The target is the RimP C-terminal domain-containing protein of Aneurinibacillus migulanus: MGFKKAHMNRMSSVFQSHIGKNVKIKTKDRKIHEGYIEKIDNENVYVAVPRTKKAEKKIKTNGNRFRRRHFTSTVVPLTSIGAFWLD

The starting binder is a 124-residue nanobody: QVQLQESGGGLVQAGGSLRLSCATSTHSSSIRTMAWFRQAPGKEREFVAVLYLGLGYTDYANSVKNRFTISRDNAKNTVYLQMNSLKPEDTAVYYCAALFYYTGYYSRSNFDNWGQGTQVTVSS

The predicted pose of the binder on its target:
Amino acid sequence: MGFKKAHMNRMSSVFQSHIGKNVKIKTKDRKIHEGYIEKIDNENVYVAVPRTKKAEKKIKTNGNRFRRRHFTSTVVPLTSIGAFWLD
Amino acid sequence: QVQLQESGGGLVQAGGSLRLSCATSTHSSSIRTMAWFRQAPGKEREFVAVLYLGLGYTDYANSVKNRFTISRDNAKNTVYLQMNSLKPEDTAVYYCAALFYYTGYYSRSNFDNWGQGTQVTVSS
Repeated sequence: MGFKKAHMNRMSSVFQSHIGKNVKIKTKDRKIHEGYIEKIDNENVYVAVPRTKKAEKKIKTNGNRFRRRHFTSTVVPLTSIGAFWLD
Repeated sequence: QVQLQESGGGLVQAGGSLRLSCATSTHSSSIRTMAWFRQAPGKEREFVAVLYLGLGYTDYANSVKNRFTISRDNAKNTVYLQMNSLKPEDTAVYYCAALFYYTGYYSRSNFDNWGQGTQVTVSS
């Protein structure tokens, strides 16, 4: 609990302050998730992946709301994250 | 690859202060995470402090919280560890380490770029 909880708290704090921003996440099993931070809870970050290039443009006008017709939501467990990039 | 060079170690009396420096060289603009670790004789290398470059986030091991401060001088590509209220238990070789990404895991196995270390000895 200690290392996993500390890791989750660190990740949650960083992601919460960057909702709506582009993120690239590499999980410990080497999968890559790239999109926009949609929301976060105690266990997961939710990454909105635009279905089309038009959906990418809509992010800036919708105030970080990600409608399902234009975005696929990918759930990434915080404990699965080995590396991430915000720039 | 990045080269890391620590300096500023030495002998200091308990209650004293010391500032360590970690100079970074080539590819320093690609660094995302800088950390300090330490290793006392007969013990494993343990996390001390972390700084997310560009984000300003810092975190510390509980044993050094409120006594140590990690910071950066962008003009000199140097990361510092200010150590105040030093105790004999702080005696160790201090290493700086770097990553080209952010991570929430601060174990030594997650870091792949290390300096050579600088000795800090705190006498009672």

The site combines a helical face, which includes target H7, R10, V14 and H18, with a strand running from G82 to W85 and the loop residues L86 and D87 just beyond. The nanobody meets it with all three binding loops, CDR1, CDR2 and CDR3. Numbering is sequential along each chain and follows no antibody scheme.

Every structure and binding effect here is computed rather than measured. Each round alters the working design, meaning the best so far, and is judged against it.

Round 1. In the binder's CDR3, Y101 rests against target A83 and W85. Is Y101I predicted to weaken or strengthen binding?

Prediction: Weaken, greatly. The variant has no reliable placement on the target. A branched isoleucine may be a poor substitute for a flat ring lying along this strand.

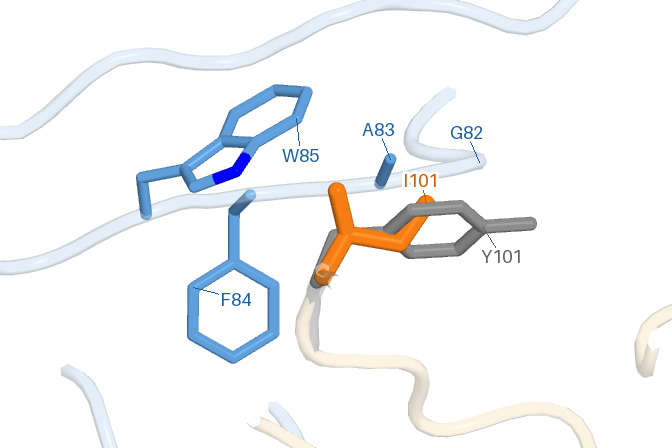
Y101I laid onto the earlier design's pose, with the old side chain gray, the new one orange and target G82 to W85 blue. Throughout, dashed lines are the polar contacts of just the one model drawn; some don't hold up in repeat predictions, and the text doesn't count them.

Round 2. Binder Y102 lies against target F84 and pairs with it backbone to backbone, while the backbone of binder G104 hydrogen-bonds to target H7 and R10. What's Y102F/G104R likely to do to binding?

Prediction: Likely diminish it sharply. No convincing complex emerges. Phenylalanine only removes a hydroxyl, so the bulky arginine is the likelier culprit, though this pair cannot settle that.

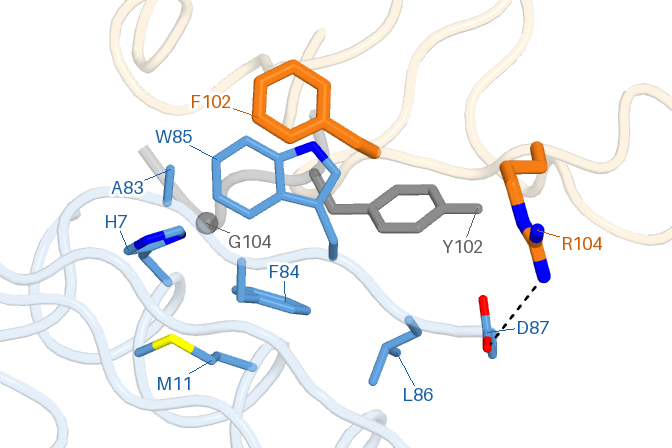
Y102F/G104R with target H7, M11 and F84.

Round 3. R32, in the binder's CDR1, forms a salt bridge with target D87. What is the expected outcome of R32H?

Prediction: Probably much weaker binding. The binder's position becomes uncertain. Histidine is shorter and mostly neutral, so it presumably cannot maintain the charge pair.

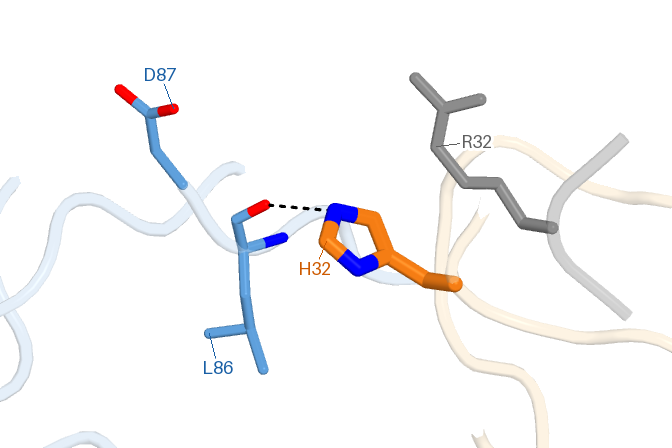
R32H beside target L86 and D87.

Round 4. Binder Y102 contacts target F84, and binder G104 bonds to target H7 and R10. Should Y102F/G104S weaken or strengthen predicted binding?

Prediction: Weaken, by a wide margin. There is no dependable bound structure. Even serine may be too much where glycine allows a tight fit or an unusual backbone bend, but Y102F is again present.

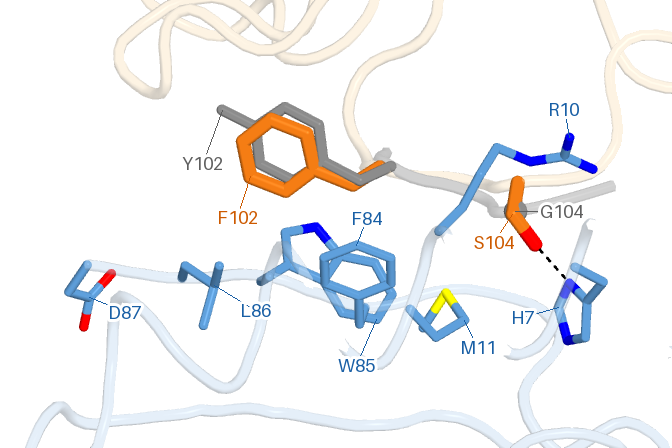
Y102F/G104S with target H7, R10 and F84.

Round 5. In the binder's CDR3, Y105 leans on target H7 and K28, hydrogen-bonding to both and to the backbone of T79. What's Y105T likely to do?

Prediction: Likely diminish binding. Threonine only grazes H7 and K28, and binder L55 loses contact with target L86. The small side chain seems unable to span the space the ring fills.

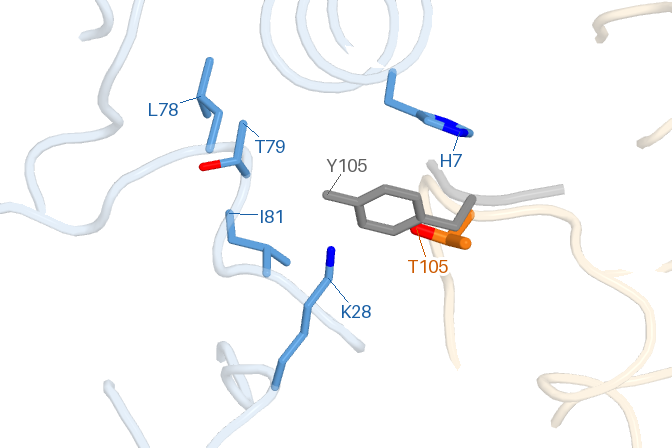
Y105T among target H7, K28 and T79.

Round 6. In the binder's CDR2, Y57 just brushes target R10, while D59 forms a salt bridge with it. What is the expected outcome of Y57F/D59Y?

Prediction: Probably improved binding, and both substitutions enter the working design. F57 settles against target S13 and V14, and Y59 lies against R10. Ring contact with the helix appears to outweigh losing the salt bridge and the hydrogen bond from binder Y105 to target H7. Neither substitution can be credited alone.

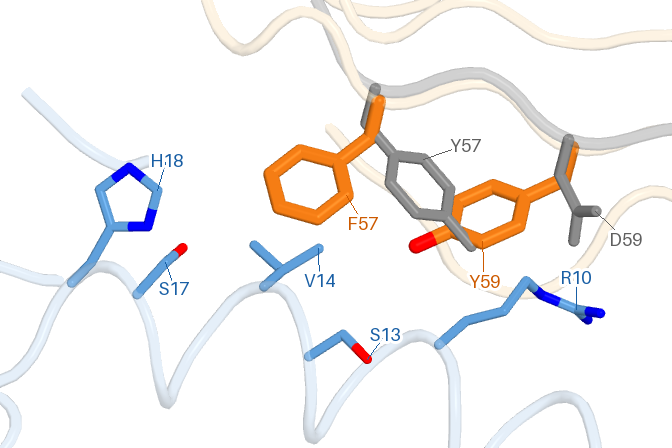
Y57F/D59Y with target R10, S13 and V14.

Round 7. Binder Y101 sits against target A83 and W85. Is Y101N predicted to weaken or strengthen binding?

Prediction: Weaken, severely. Asparagine still touches both residues, but binder R32 loses its salt bridge to target D87, and binder G104 its bond to target R10. Since isoleucine also fares badly, the ring may help seat the wider interface.

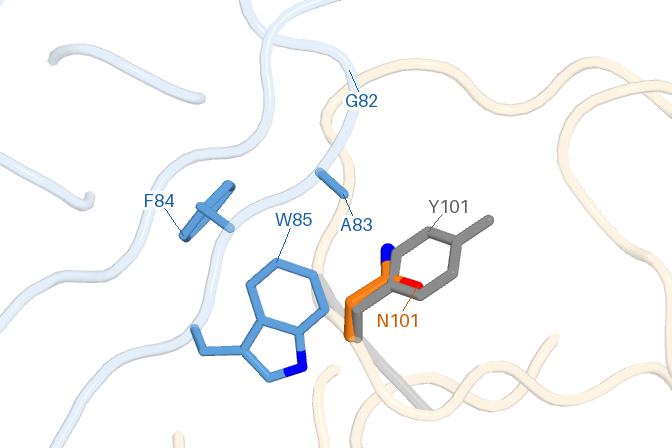
Y101N next to target A83 and W85.

Round 8. Binder G104 bonds through its backbone to target H7 and R10. What's G104R alone likely to do?

Prediction: Likely diminish binding drastically. The variant cannot be placed with confidence. Arginine is damaging here without Y102F, which supports the idea that this position has little room for a side chain.

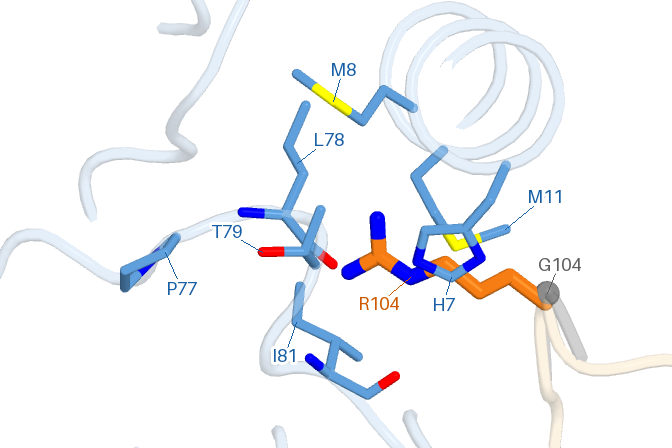
G104R laid onto the earlier design's pose, near target H7, M11 and T79.

Round 9. Binder F57 covers target S13 and V14. What outcome is expected from F57L?

Prediction: Probably diminished binding. Leucine makes only glancing contact with V14. Being hydrophobic is apparently not enough, and a ring's reach and broad face may suit this helix better.

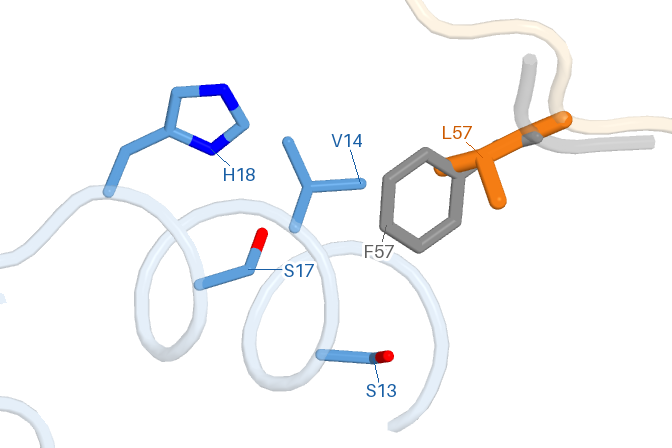
F57L facing target S13, V14, S17 and H18.

Round 10. Binder G54, in CDR2, has no consistent target contact, and F100, in CDR3, hydrogen-bonds through its backbone to target W85. Should G54N/F100D weaken or strengthen predicted binding?

Prediction: Strengthen, so the working design takes both. N54 hydrogen-bonds to target D87, and D100 keeps the backbone bond, which needs no ring. Binder Y59 gains a bond to the backbone of target R10, and binder Y105 regains its bond to target H7. The added polar contacts may explain the gain, but each substitution's share is unknown.

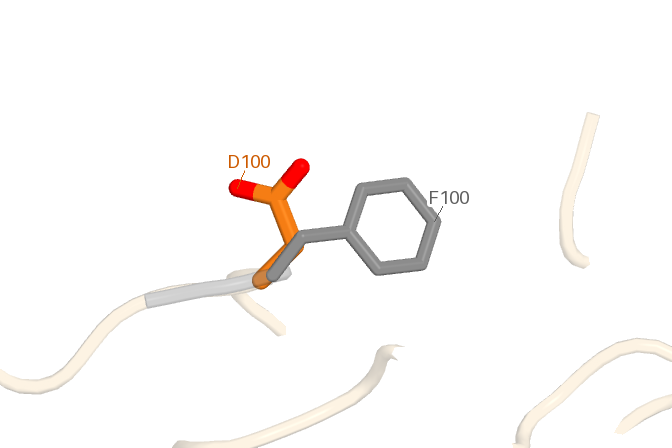
F100D, with no target residue near enough to draw.

Round 11. Binder F57 rests on target S13 and V14. What's F57Y likely to do to binding?

Prediction: Likely nothing much, so F57 stays. Tyrosine contacts target V14 and H18 and hydrogen-bonds to S17, while binder G104 loses its bond to target H7. Gains and losses may cancel, leaving either ring acceptable.

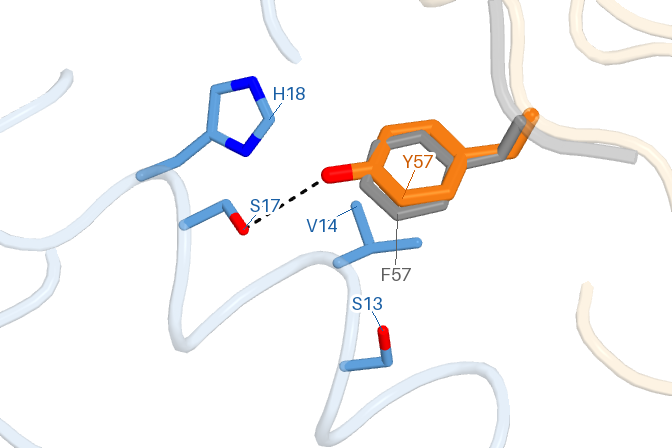
F57Y alongside target V14, S17 and H18.

Round 12. Binder Y105 touches and hydrogen-bonds to target H7 and K28, and also bonds to the T79 backbone. What is the expected outcome of Y105W?

Prediction: Probably improved binding, and W105 joins the working design. It nestles against target K4, H7, K28 and T79, hydrogen-bonding to H7 and the backbone of I81. The larger ring system plausibly fills this space better while still offering a hydrogen-bond donor. Binder Y59 does give up its bond to the target R10 backbone.

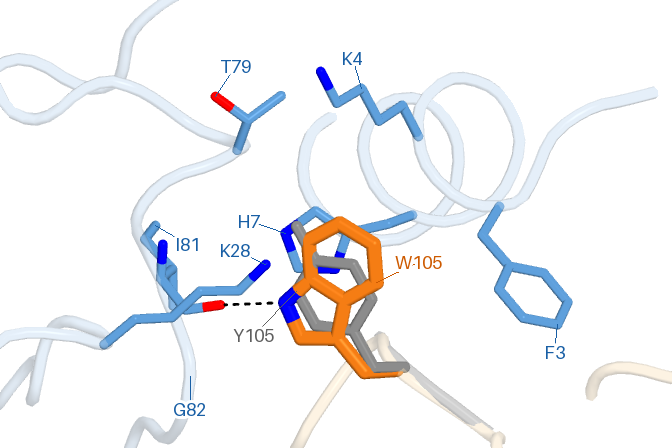
Y105W among target K4, H7, K28, T79 and I81.

Round 13. Binder F57 now contacts target S13, V14 and H18, and binder Y102 pairs with target F84. Is F57T/Y102I predicted to weaken or strengthen binding?

Prediction: Weaken, greatly. No trustworthy bound arrangement appears. Removing both rings probably costs contact with helix and strand alike, though the effects cannot be separated.

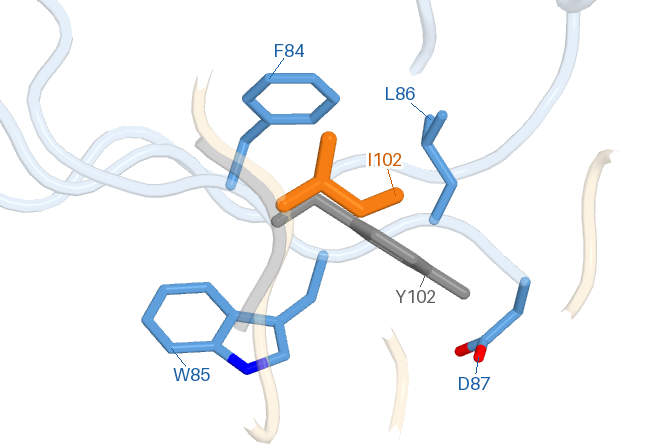
Y102I near target F84 to D87.

Round 14. In the binder's CDR3, T103 hydrogen-bonds to the backbone of target G82, and Y106 lies against target R10. What's T103R/Y106F likely to do?

Prediction: Likely diminish binding sharply. The modelled complex is too uncertain to show contacts. A long arginine might not fit where threonine meets the strand, but the lost hydroxyl at 106 could also matter.

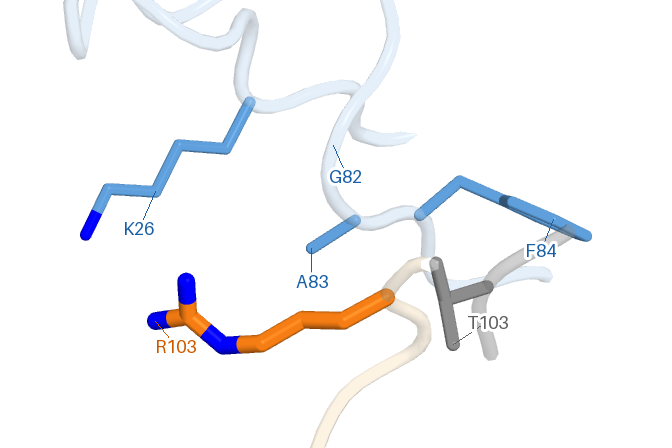
T103R laid onto the earlier design's pose, near target K26, G82 and F84.

Round 15. Binder Y101 touches target A83 and W85, and binder Y102 engages F84 between them. What outcome is expected from Y101W/Y102A?

Prediction: Probably far weaker binding. The binder finds no clear position. Enlarging one ring and deleting its neighbor may spoil the fit along the strand, and either change could be responsible.

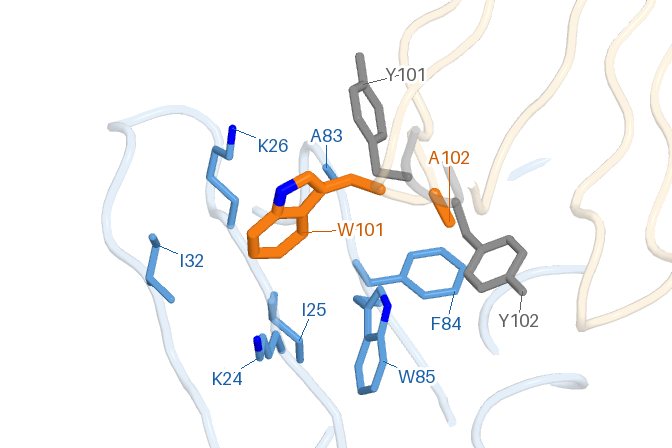
Y101W/Y102A with target K26, A83, F84 and W85.

Round 16. Binder R32 pairs with target D87, and binder T103 bonds to the target G82 backbone. Should R32K/T103E weaken or strengthen predicted binding?

Prediction: Weaken, severely. Without a reliable structure, the cause is conjecture. Lysine keeps the charge but lacks arginine's forked tip, and charged glutamate cannot donate a hydrogen bond as threonine's hydroxyl can.

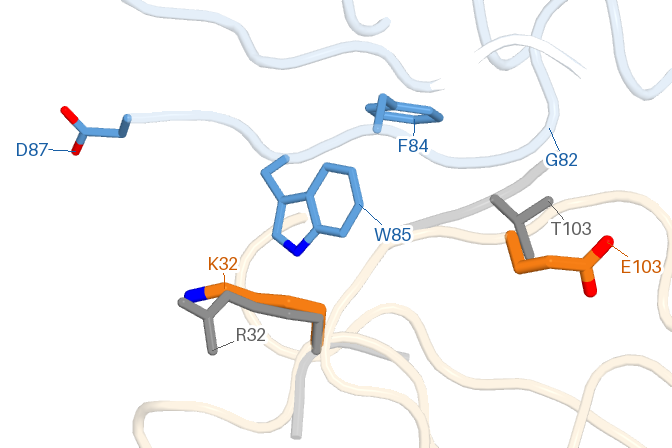
R32K/T103E with target G82, F84 and D87.

Round 17. L55, in the binder's CDR2, touches target L86, while binder T103 bonds to target G82. What's L55K/T103L likely to do?

Prediction: Likely diminish binding drastically. How the variant would sit is unresolved. One substitution puts charge into a hydrophobic contact and the other removes a bonding hydroxyl, so both are suspects.

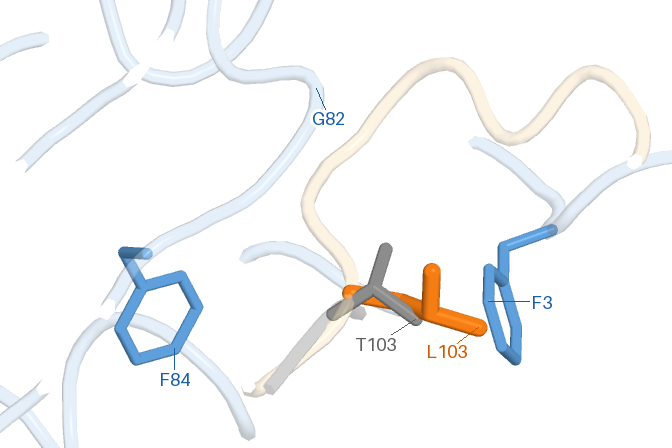
T103L near target F3, G82 and F84.

Round 18. In the binder's CDR2, Y52 rests on target V14, and N54 by now only skims target D87. What is the expected outcome of Y52D/N54A?

Prediction: Probably much weaker binding. D52 scarcely reaches target R10, and A54 only brushes target H18 and L86. Binder L55 shifts from target L86 to V14 and H18. Target R10 gains contact with binder F57 but loses its packing with Y59 and its bond to G104. Replacing a ring with a charge beside a valine may drive this rearrangement, though N54A could contribute.

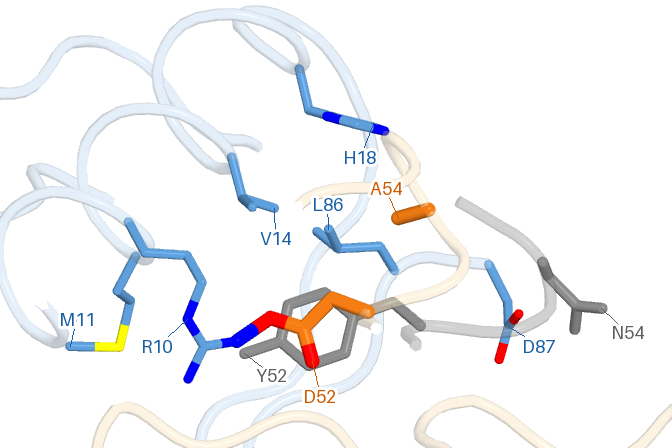
Y52D/N54A with target R10, V14, H18 and L86.

Round 19. Binder G104 bonds through its backbone to target R10, while S107, also in CDR3, has no lasting target contact. Is G104H/S107M predicted to weaken or strengthen binding?

Prediction: Weaken, greatly. No credible complex results. This fits a need for glycine at 104, although S107M is not tested separately.

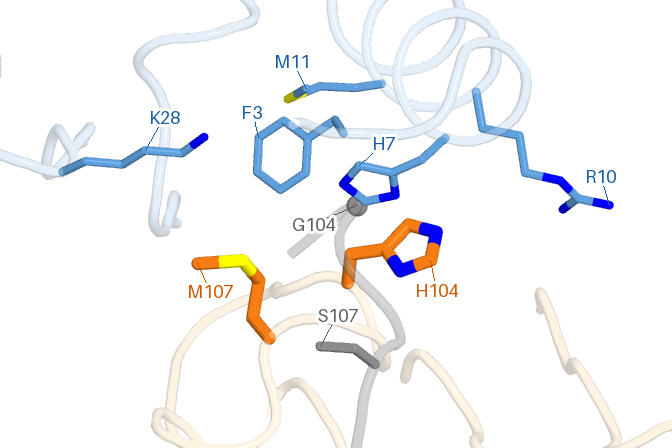
G104H/S107M near target H7, R10 and M11.

The best design overall carries G54N/Y57F/D59Y/F100D/Y105W. Its interface is confidently modelled, and it is predicted to bind far better than the start.

Its sequence is: QVQLQESGGGLVQAGGSLRLSCATSTHSSSIRTMAWFRQAPGKEREFVAVLYLNLGFTYYANSVKNRFTISRDNAKNTVYLQMNSLKPEDTAVYYCAALDYYTGWYSRSNFDNWGQGTQVTVSS

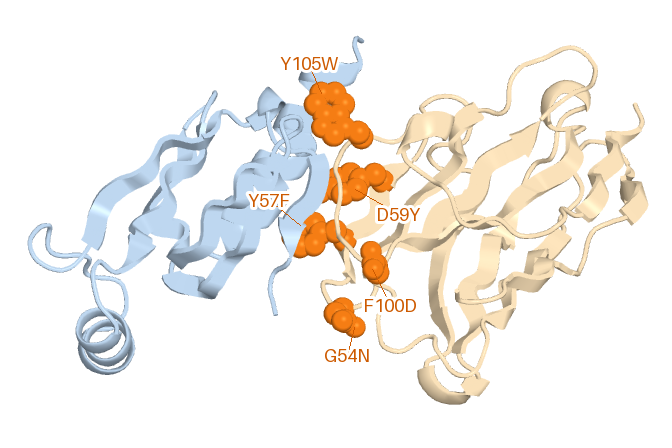
The whole final complex, with the target pale blue, the binder pale orange and side chains that differ from the start as orange spheres.

What does this target want from a binder? Along its strand, the predictions favor a CDR3 with tyrosine at 101, a ring at 102 against target F84, and threonine at 103 bonding to target G82. The case is firmest for 101, since 102 and 103 change only alongside other substitutions. Binder position 100 bonds through its backbone and accepts aspartate, at least together with N54. Glycine is favored at 104, and at 105 tryptophan does best of the residues tried, bridging target H7, K28 and T79.

On the helical face, the predictions favor aromatic binder residues: phenylalanine or tyrosine at 57 and, on evidence from paired substitutions, tyrosines at 52 and 59 against target V14 and R10. They also favor keeping binder R32 opposite target D87 and, less certainly, binder L55 against target L86. The changes they discourage are trading the rings at 57, 101 or 105 for smaller side chains, adding a side chain at 104, and giving up the arginine at 32.